# Mutating an antibody Fv against a Cys-tRNA deacylase

The target is the Cys-tRNA(Pro)/Cys-tRNA(Cys) deacylase from Acetobacteraceae.

Target sequence: MSRHTAATHFLESQGINFTTISYDYTPQKGHVGEQAAQAIGADARCVFKTLVVKLDGDKSAFAVIPVEKRVNFKILASVLGAKKAKMMQADEAHNRTGYLSGGTTPFGSRQAMAVVIDQSAFNHDKIWINAGAQGFLACLNPHDIQKITQALSAKIAA

Starting Fv, numbered sequentially along each chain: VH: EVQLVESGAEVKKPGASVKVSCKASGYTSEDDTLHWVRQAPGQRLEWMGWIFPDVPLTKYSQKFQDRVTITRDTSASTAYMELSSLRSEDTAIYYCAREPYNRDNEEEYSRGMNLEYWGQGTLVTVSS VL: QSALTQPASVSGSPGQSITISCTGTSSDDGDLEFVSWFQQHPGKAPKLMLYDVSKRPSGVSSRFSGSKSGNTASLTISGLQAEDEADYYCSSYVEEVGDVFGGGTKLTVL

The predicted pose of the binder on its target:
Amino acid sequence: MSRHTAATHFLESQGINFTTISYDYTPQKGHVGEQAAQAIGADARCVFKTLVVKLDGDKSAFAVIPVEKRVNFKILASVLGAKKAKMMQADEAHNRTGYLSGGTTPFGSRQAMAVVIDQSAFNHDKIWINAGAQGFLACLNPHDIQKITQALSAKIAA
Amino acid sequence: EVQLVESGAEVKKPGASVKVSCKASGYTSEDDTLHWVRQAPGQRLEWMGWIFPDVPLTKYSQKFQDRVTITRDTSASTAYMELSSLRSEDTAIYYCAREPYNRDNEEEYSRGMNLEYWGQGTLVTVSS
Amino acid sequence: QSALTQPASVSGSPGQSITISCTGTSSDDGDLEFVSWFQQHPGKAPKLMLYDVSKRPSGVSSRFSGSKSGNTASLTISGLQAEDEADYYCSSYVEEVGDVFGGGTKLTVL
């Protein structure tokens, strides 16, 4: 029944209550995050994307924000005490995390990274976040996400 | 374009507190941080801290964190720096300075103390 | 003690080029990745001359240029003029220290 990814194994290993859903991933249509929300019949404000952000040195972080929003890189860098922040290129992100674009998640990443989650996540009892594959989402309590990833919370979405 | 006007000079006794204001005029962005920098007579510039306008995020220099409080009144476009338990070595000119950033046009951020706009400075004299 | 070291003074004649150095404490160039330079005339607020190593704000003369190599950043002023006589400060974010200014360099134009 359940699909298995590095992310679902991580969530299971942490004893987290979560559910999953698969949907038809069609990147040719664009707006893939909003596509995810429509495909599962969820409010886009409850659907979050995970972005890989490059920091100073050889450091990186996950930014978890609503699919309809963009990262505020100044706030993100400031929260992390970093000198710079920018979007990581897709092939580098894959090499560091093991996840493809459209399947990126902070759970079970090949390389451990700091996590910053947009504070709006905590306006919901549960949120949808990628489960480690394209067209594959997990629904879980944002407080559980913060606990198992040690995520910082801030207004990083614009 | 952006102008920063600070409050007037102050004379204080040791042990007192001082609160310096910095009012911005002209175009401002919600993501511009406001910094406080001081300079004692004949001394180098010292960074004291910064504040964001719209988020509860401040950062203080370790040297000043026990005595400095930076606050903001967004409706008045004014920031404040309060320094408590004043000593004679706190005699200095206190500058506000602004680091611009536009979230709508920026796809990255680099922190380099891009303090493009400065107030005229506020002399605080602590006489013992 | 500043984490950024500058010479106490530099001098030059009108028309010359001069360079002011700013050296970090690390053996790599991390302390100087995004160095800025400020000019300060007596009794005036500092003025930003360069940021992000070599970028000039609007209104700053092209005679001012910046570079870095290893753990040293440099401000170069070409075609030195009398009004360039001022104090010059580098600044950067230094890991484990925070935002800092260098000790300053007094430029004298002879």
């Amino acid at each position: 029944m359940s699909r298995h990814t590095a992310a679902t194994h991580f969530l299971e290993s942490q004893g987290i209550n979560f559910t999953t859903i698969s949907y038809d991933y069609t990147p040719q249509k664009g707006h893939v995050g909003e596509q995810a929300a429509q495909a599962i019949g969820a409010d886009a404000r409850c659907v979050f994307k995970t972005l890989v952000v490059k920091l100073d040195g050889d450091k990186s972080a996950f930014a978890v924000i609503p699919v309809e929003k963009r990262v505020n890189f100044k706030i993100l860098a400031s929260v992390l005490g970093a000198k710079k922040a920018k979007m990581m290129q897709a092939d580098e992100a894959h090499n560091r995390t093991g996840y493809l674009s459209g399947g990126t998640t902070p759970f079970g990443s090949r390389q451990a990274m700091a996590v910053v989650i947009d504070q709006s996540a905590f306006n919901h009892d549960k949120i949808w976040i990628n489960a480690g594959a394209q067209g594959f989402l997990a629904c879980l309590n944002p407080h559980d996400i913060q606990k198992i990833t040690q995520a910082l919370s801030a207004k990083i979405a614009a | 374009e952006v102008q920063l006007v600070e409050s007037g000079a102050e004379v204080k006794k040791p042990g007192a507190s001082v609160k310096v204001s910095c009012k911005a005029s002209g175009y401002t962005s919600e993501d511009d941080t406001l910094h406080w920098v001081r300079q004692a007579p004949g001394q180098r510039l010292e960074w004291m801290g910064w504040i964001f306008p719209d988020v509860p995020l401040t950062k203080y220099s370790q040297k000043f964190q026990d005595r400095v409080t930076i606050t903001r009144d967004t409706s008045a476009s004014t920031a404040y720096m309060e320094l408590s338990s004043l000593r004679s070595e706190d005699t200095a000119i206190y500058y506000c300075a602004r680091e611009p950033y536009n979230r709508d046009n920026e796809e990255e951020y680099s922190r380099g103390m891009n303090l493009e706009y400065w107030g005229q400075g506020t002399l605080v004299t602590v006489s013992s | 003690q500043s984490a950024l070291t500058q010479p106490a003074s530099v001098s030059g004649s009108p028309g010359q080029s001069i360079t002011i150095s700013c050296t970090g404490t690390s053996s790599d160039d991390g302390d100087l990745e995004f160095v800025s330079w400020f000019q300060q005339h007596p009794g005036k607020a500092p003025k930003l001359m360069l940021y992000d190593v070599s970028k000039r704000p609007s209104g700053v003369s092209s005679r001012f240029s910046g570079s870095k190599s290893g753990n040293t950043a440099s401000l170069t002023i070409s075609g030195l003029q009398a009004e360039d006589e001022a104090d010059y400060y580098c600044s950067s974010y230094v890991e484990e220290v925070g935002d800092v200014f260098g000790g300053g360099t007094k430029l004298t134009v002879l």

All structures here are computed models, and the effects on binding are predicted from them, not measured.

1. Mutating VH arginine 111 to phenylalanine, in CDR-H3, is predicted to destabilize the complex severely. The arginine lies against target Lys83 and shares a main-chain hydrogen bond with it. Phenylalanine could in principle keep that bond, but the mutant cannot be placed reliably, so the cause is unclear.

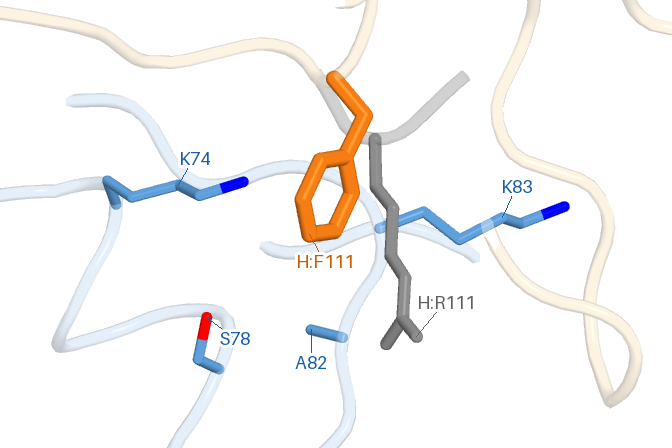
VH arginine 111 (gray) to phenylalanine (orange), with target Lys74, Ser78, Ala82 and Lys83 in blue. Dashes in these pictures mark polar contacts in a single prediction; the text follows the consensus of the predictions, so the two can differ.

2. With VH phenylalanine 52 to threonine, aspartate 104 to threonine, tyrosine 109 to glutamate and arginine 111 to glutamate, computed binding drops sharply. No dependable binding mode emerges. VH Phe52 and Tyr109 cover the target helix around Lys74, so losing both rings plausibly removes important packing.

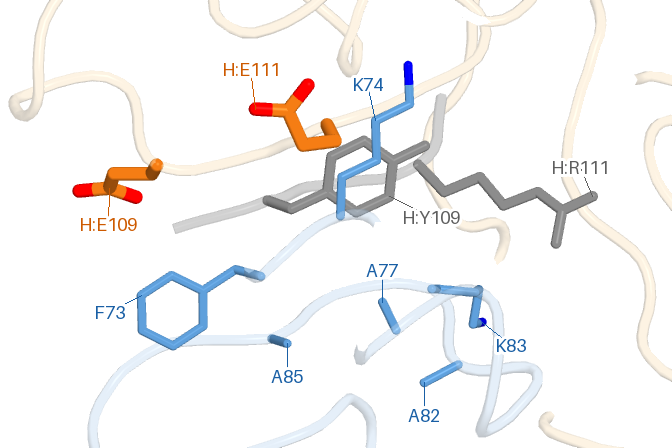
VH tyrosine 109 to glutamate and arginine 111 to glutamate, overlaid on the earlier pose beside target Phe73, Lys74 and Lys83.

3. VH valine 55 to isoleucine, tyrosine 101 to phenylalanine, glutamate 108 to serine and tyrosine 109 to aspartate are together expected to reduce affinity greatly. The original residues meet target Lys155, Lys74, Lys86 and the helix, respectively. The mutant's placement is uncertain, though trading the VH Tyr109 ring for a short acid is the harshest change.

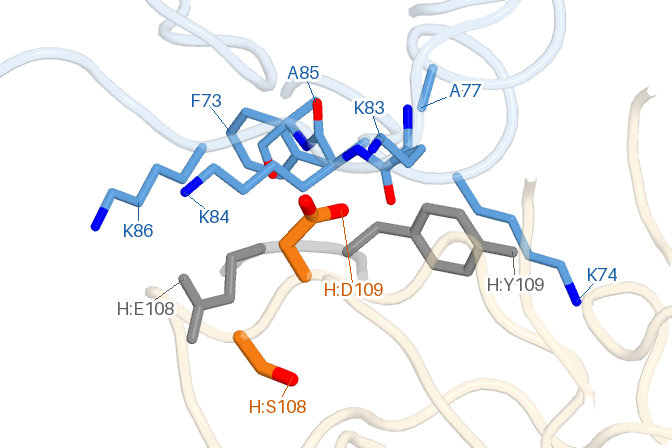
VH tyrosine 109 to aspartate and glutamate 108 to serine, overlaid on the earlier pose near target Phe73, Lys74 and Lys86.

4. On mutating VH aspartate 32 to glutamate, in CDR-H1, the modelled interface deteriorates. Either acid only grazes target Lys74, but VH Glu99 and Tyr101 lose their hold on that lysine, suggesting that the longer chain disturbs its neighbours. A new salt bridge from VH Glu30 to target Lys155 does not compensate, and the starting Fv remains the best design so far.

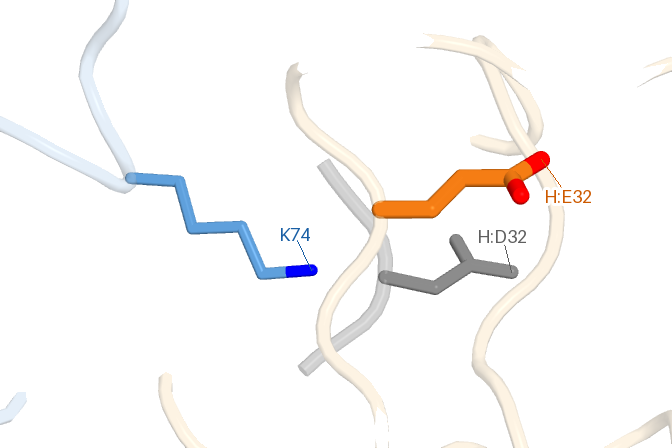
VH aspartate 32 to glutamate, beside target Lys74.

5. Combining VH aspartate 31 to alanine, glutamate 107 to asparagine and serine 110 to glutamate with VL aspartate 99 to glycine is predicted to stabilize the complex. VH Asn107 settles against target Met87 and pairs with its backbone. VH Glu110 lies along target Lys83 and Lys84, forming a salt bridge to the former as VL Glu33 gives up its own. VH Ala31 loses a hydrogen bond to target Asn72, while VL position 99 makes no lasting contact either way.

Elsewhere, VH Glu30 and Glu106 gain salt bridges to target Lys155 and Arg70, and VH Leu57 reaches target Val79. A better fit along the target strand may explain the gain, but no single mutation can be credited. All four are carried forward.

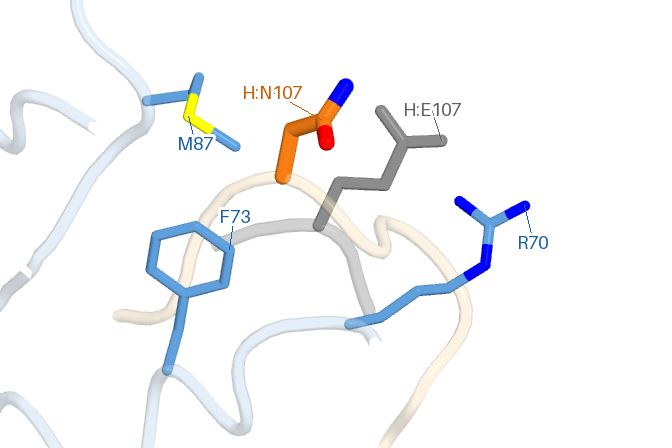
VH glutamate 107 to asparagine, with target Arg70, Phe73 and Met87.

6. In this new background, VH arginine 111 to phenylalanine is expected to enhance affinity. The arginine here hydrogen-bonds to target Ser78 but holds its positive charge near target Lys74. Phenylalanine removes that likely repulsion, rests against target Lys74 and Lys83, and keeps the main-chain bond. The contrast with mutant 1 suggests that the ring helps only with suitable neighbours. This becomes the best design so far.

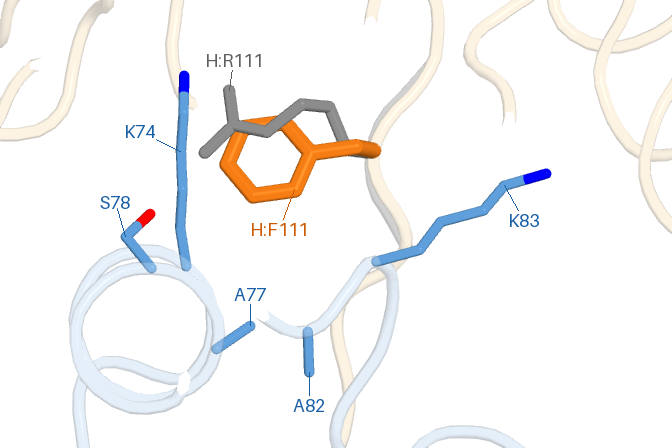
VH arginine 111 to phenylalanine, among target Lys74, Ala77, Ser78 and Lys83.

7. With VH phenylalanine 52 to isoleucine, aspartate 104 to serine, asparagine 107 to glutamate and phenylalanine 111 to arginine, computed binding goes down. VH Ile52 only brushes target Ser78, where the ring also covered Lys74 and Ile75. VH Glu107 keeps just the backbone bond to target Met87, and VH Arg111 again puts a positive charge beside target Lys74. Each may contribute.

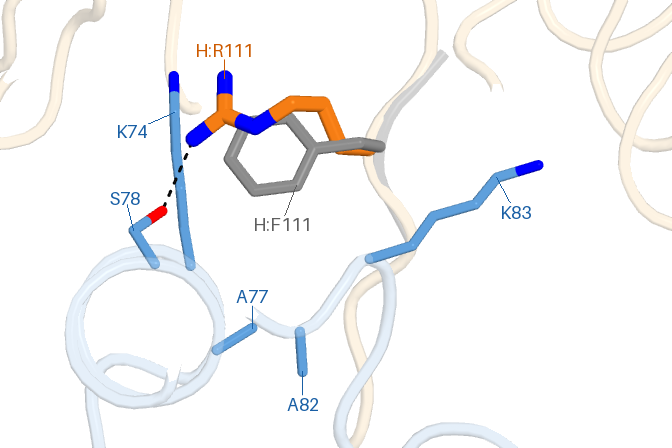
VH phenylalanine 111 to arginine, with target Lys74, Ser78 and Lys83.

8. VH threonine 33 to serine, glutamate 106 to glutamine and tyrosine 109 to leucine, plus VL tyrosine 93 to leucine, are predicted to destabilize the complex strongly. The mutations trim two side chains that flank target Lys74 and neutralize the partner of target Arg70. The resulting model is too uncertain to show which matters.

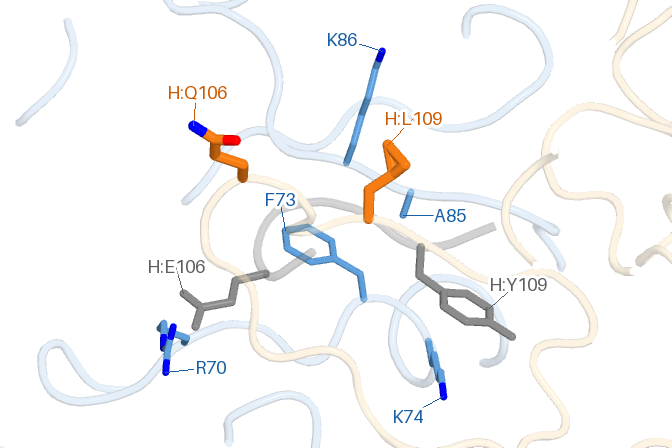
VH tyrosine 109 to leucine and glutamate 106 to glutamine, near target Arg70, Phe73 and Lys74.

9. Mutating VH phenylalanine 111 to methionine makes the modelled interface deteriorate markedly. Methionine keeps both interactions with target Lys83, but neither it nor VH Thr33 now presses against target Lys74. The flat ring apparently spans the two lysines in a way that a flexible hydrophobic chain does not.

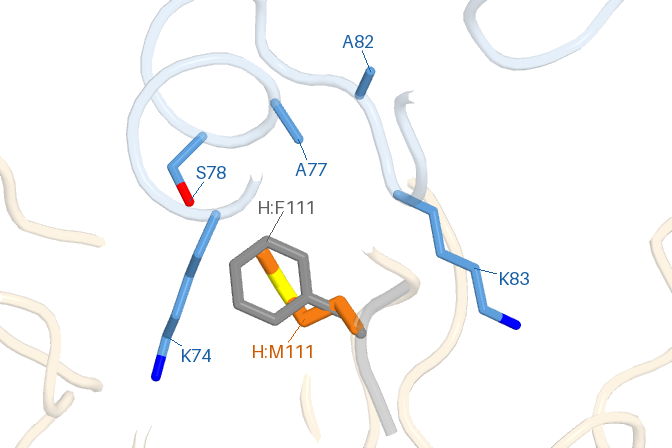
VH phenylalanine 111 to methionine, with target Lys74, Ser78 and Lys83.

10. VH glutamate 99 to valine, asparagine 107 to methionine, glutamate 108 to methionine and phenylalanine 111 to tyrosine send computed binding steeply down. No trustworthy complex is obtained. Removing acids near target Lys74 and Lys86 may hurt, as may the added hydroxyl at VH 111, but these effects cannot be separated.

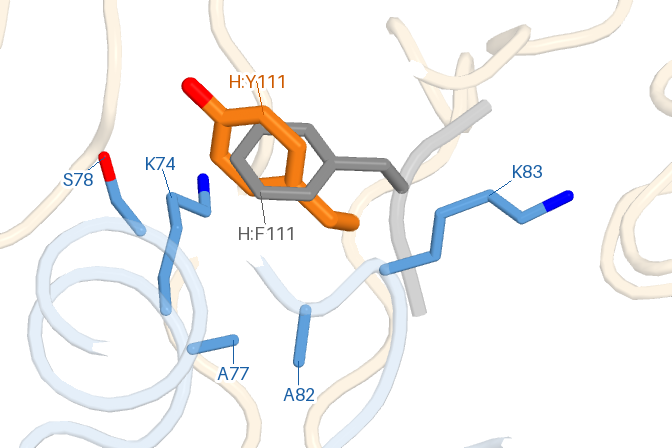
VH phenylalanine 111 to tyrosine, near target Lys74, Ala77 and Lys83.

11. For VH aspartate 32 to glutamate, phenylalanine 52 to leucine, glutamate 108 to tryptophan and phenylalanine 111 to tyrosine, a large loss of affinity is expected. The new contacts cannot be read with confidence. VH Glu32 was already unfavorable alone, and VH Leu52 removes a ring from the target helix, so the tyrosine need not be responsible.

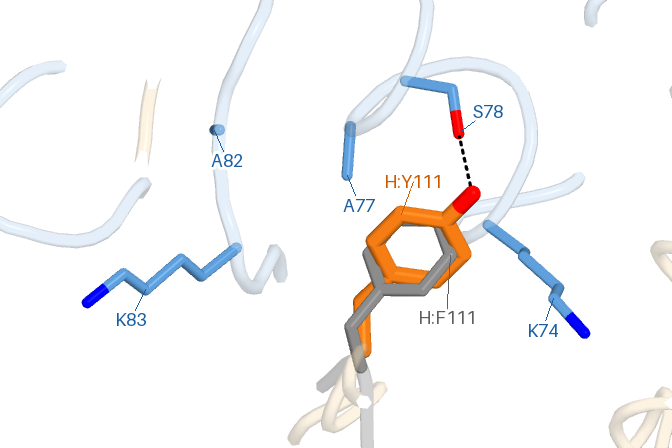
VH phenylalanine 111 to tyrosine, with target Lys74, Ser78, Ala82 and Lys83.

12. By itself, VH tyrosine 109 to aspartate is predicted to destabilize the complex greatly. Aspartate still meets target Phe73 and Lys74 and pairs with the Ala85 backbone. However, VH Ala31 and Thr33 lose their hydrogen bonds to target Lys74, and Thr33 its packing too. The tyrosine may help position that lysine for CDR-H1.

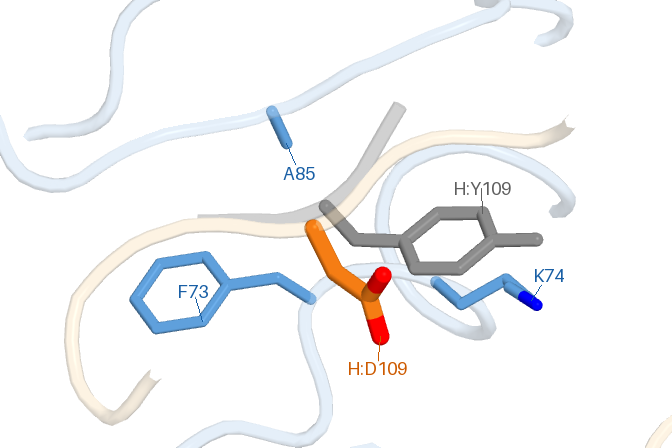
VH tyrosine 109 to aspartate, with target Phe73, Lys74 and Ala85.

13. With VH glutamate 99 to aspartate, tyrosine 101 to tryptophan, glutamate 108 to aspartate and tyrosine 109 to phenylalanine, the modelled interface deteriorates badly. VH Trp101 only skims target Lys74, whereas tyrosine sat against both it and Asn72. VH Asp108 and Phe109 preserve their contacts, and VH Asp99 gains a backbone hydrogen bond to target Lys74. The contacts only partly explain so large a loss.

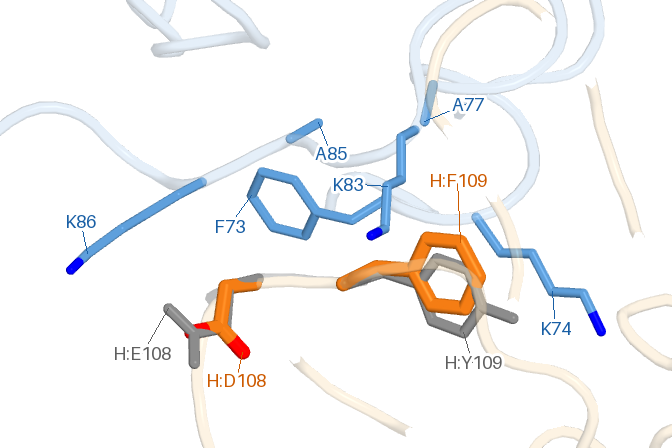
VH tyrosine 109 to phenylalanine and glutamate 108 to aspartate, near target Phe73, Lys74, Ala85 and Lys86.

14. VH threonine 28 to isoleucine, alanine 31 to serine, asparagine 107 to glutamate and glutamate 110 to tyrosine are expected to reduce affinity. VH Tyr110 stays against target Lys84 but loses the packing and salt bridge with Lys83, and VH Tyr101 slips off target Asn72. These losses seem to outweigh gains that include a VH Ser31 hydrogen bond to target Asn72 and VL Glu33 salt bridges to both lysines.

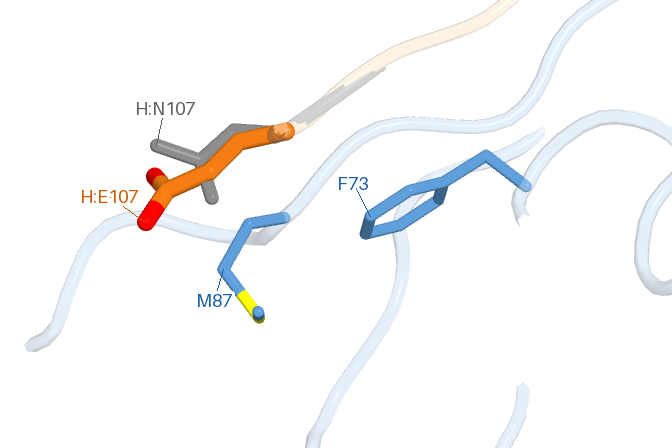
VH asparagine 107 to glutamate, with target Phe73 and Met87.

15. When VH arginine 103 to phenylalanine, tyrosine 109 to glutamate and phenylalanine 111 to threonine accompany VL tyrosine 93 to tryptophan, computed binding falls heavily. The Fv finds no convincing position, plausibly because two CDR-H3 rings around target Lys74 disappear at once.

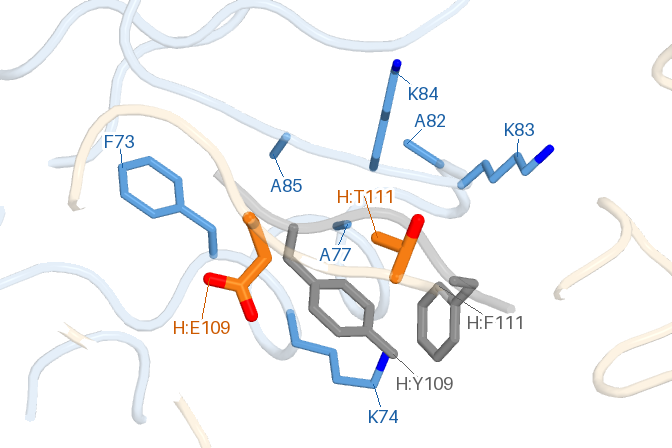
VH tyrosine 109 to glutamate and phenylalanine 111 to threonine, near target Phe73, Lys74, Lys83 and Ala85.

16. VH glutamate 106 to methionine leaves computed binding about the same. The salt bridge to target Arg70 gives way to glancing contacts with Arg70, Val71 and Phe73. Either the bridge contributes little or these contacts offset its loss. The glutamate is kept.

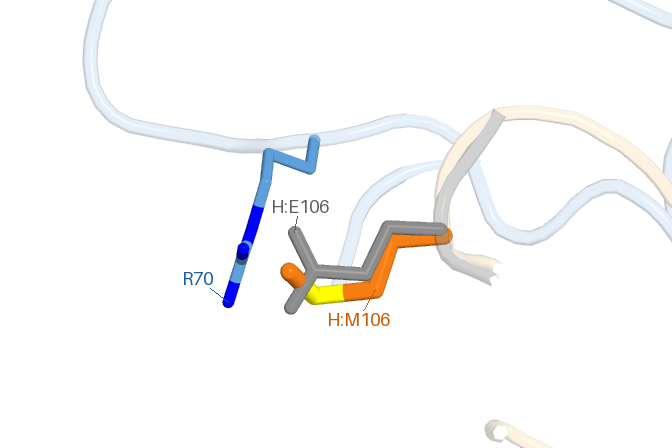
VH glutamate 106 to methionine, beside target Arg70.

The best design overall is mutant 6, which has a confidently modelled interface and is predicted to bind far better than the starting Fv. It carries VH aspartate 31 to alanine, glutamate 107 to asparagine, serine 110 to glutamate and arginine 111 to phenylalanine, with VL aspartate 99 to glycine.

Final sequence: VH: EVQLVESGAEVKKPGASVKVSCKASGYTSEADTLHWVRQAPGQRLEWMGWIFPDVPLTKYSQKFQDRVTITRDTSASTAYMELSSLRSEDTAIYYCAREPYNRDNENEYEFGMNLEYWGQGTLVTVSS VL: QSALTQPASVSGSPGQSITISCTGTSSDDGDLEFVSWFQQHPGKAPKLMLYDVSKRPSGVSSRFSGSKSGNTASLTISGLQAEDEADYYCSSYVEEVGGVFGGGTKLTVL

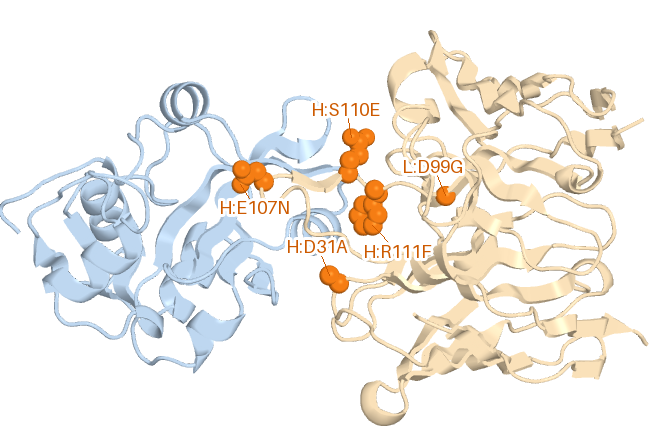
The final complex, with the target pale blue, the Fv pale orange and side chains that differ from the start as orange spheres.

Against this target, the predictions favor a CDR-H3 whose backbone pairs with target Met87, Ala85 and Lys83 through VH 107, 109 and 111. Asparagine at VH 107 and glutamate at VH 110 suit this lysine-rich edge, although neither is tested alone. The acid at VH 106 appears dispensable.

The predictions also favor surrounding target Lys74 with aromatic rings, from VH Phe52, Tyr101, Tyr109 and Phe111, while VH Ala31 and Thr33 hydrogen-bond to it. Lysine has a long hydrocarbon stem to pack against, so simply offering it an acid need not help. Single mutations argue against aspartate at VH 109, methionine at VH 111 and a longer acid at VH 32, and every mutant that replaces Phe52, Tyr101 or Tyr109 fares worse. At VH 111, phenylalanine is favored over arginine, but only with the mutations of mutant 5 already in place.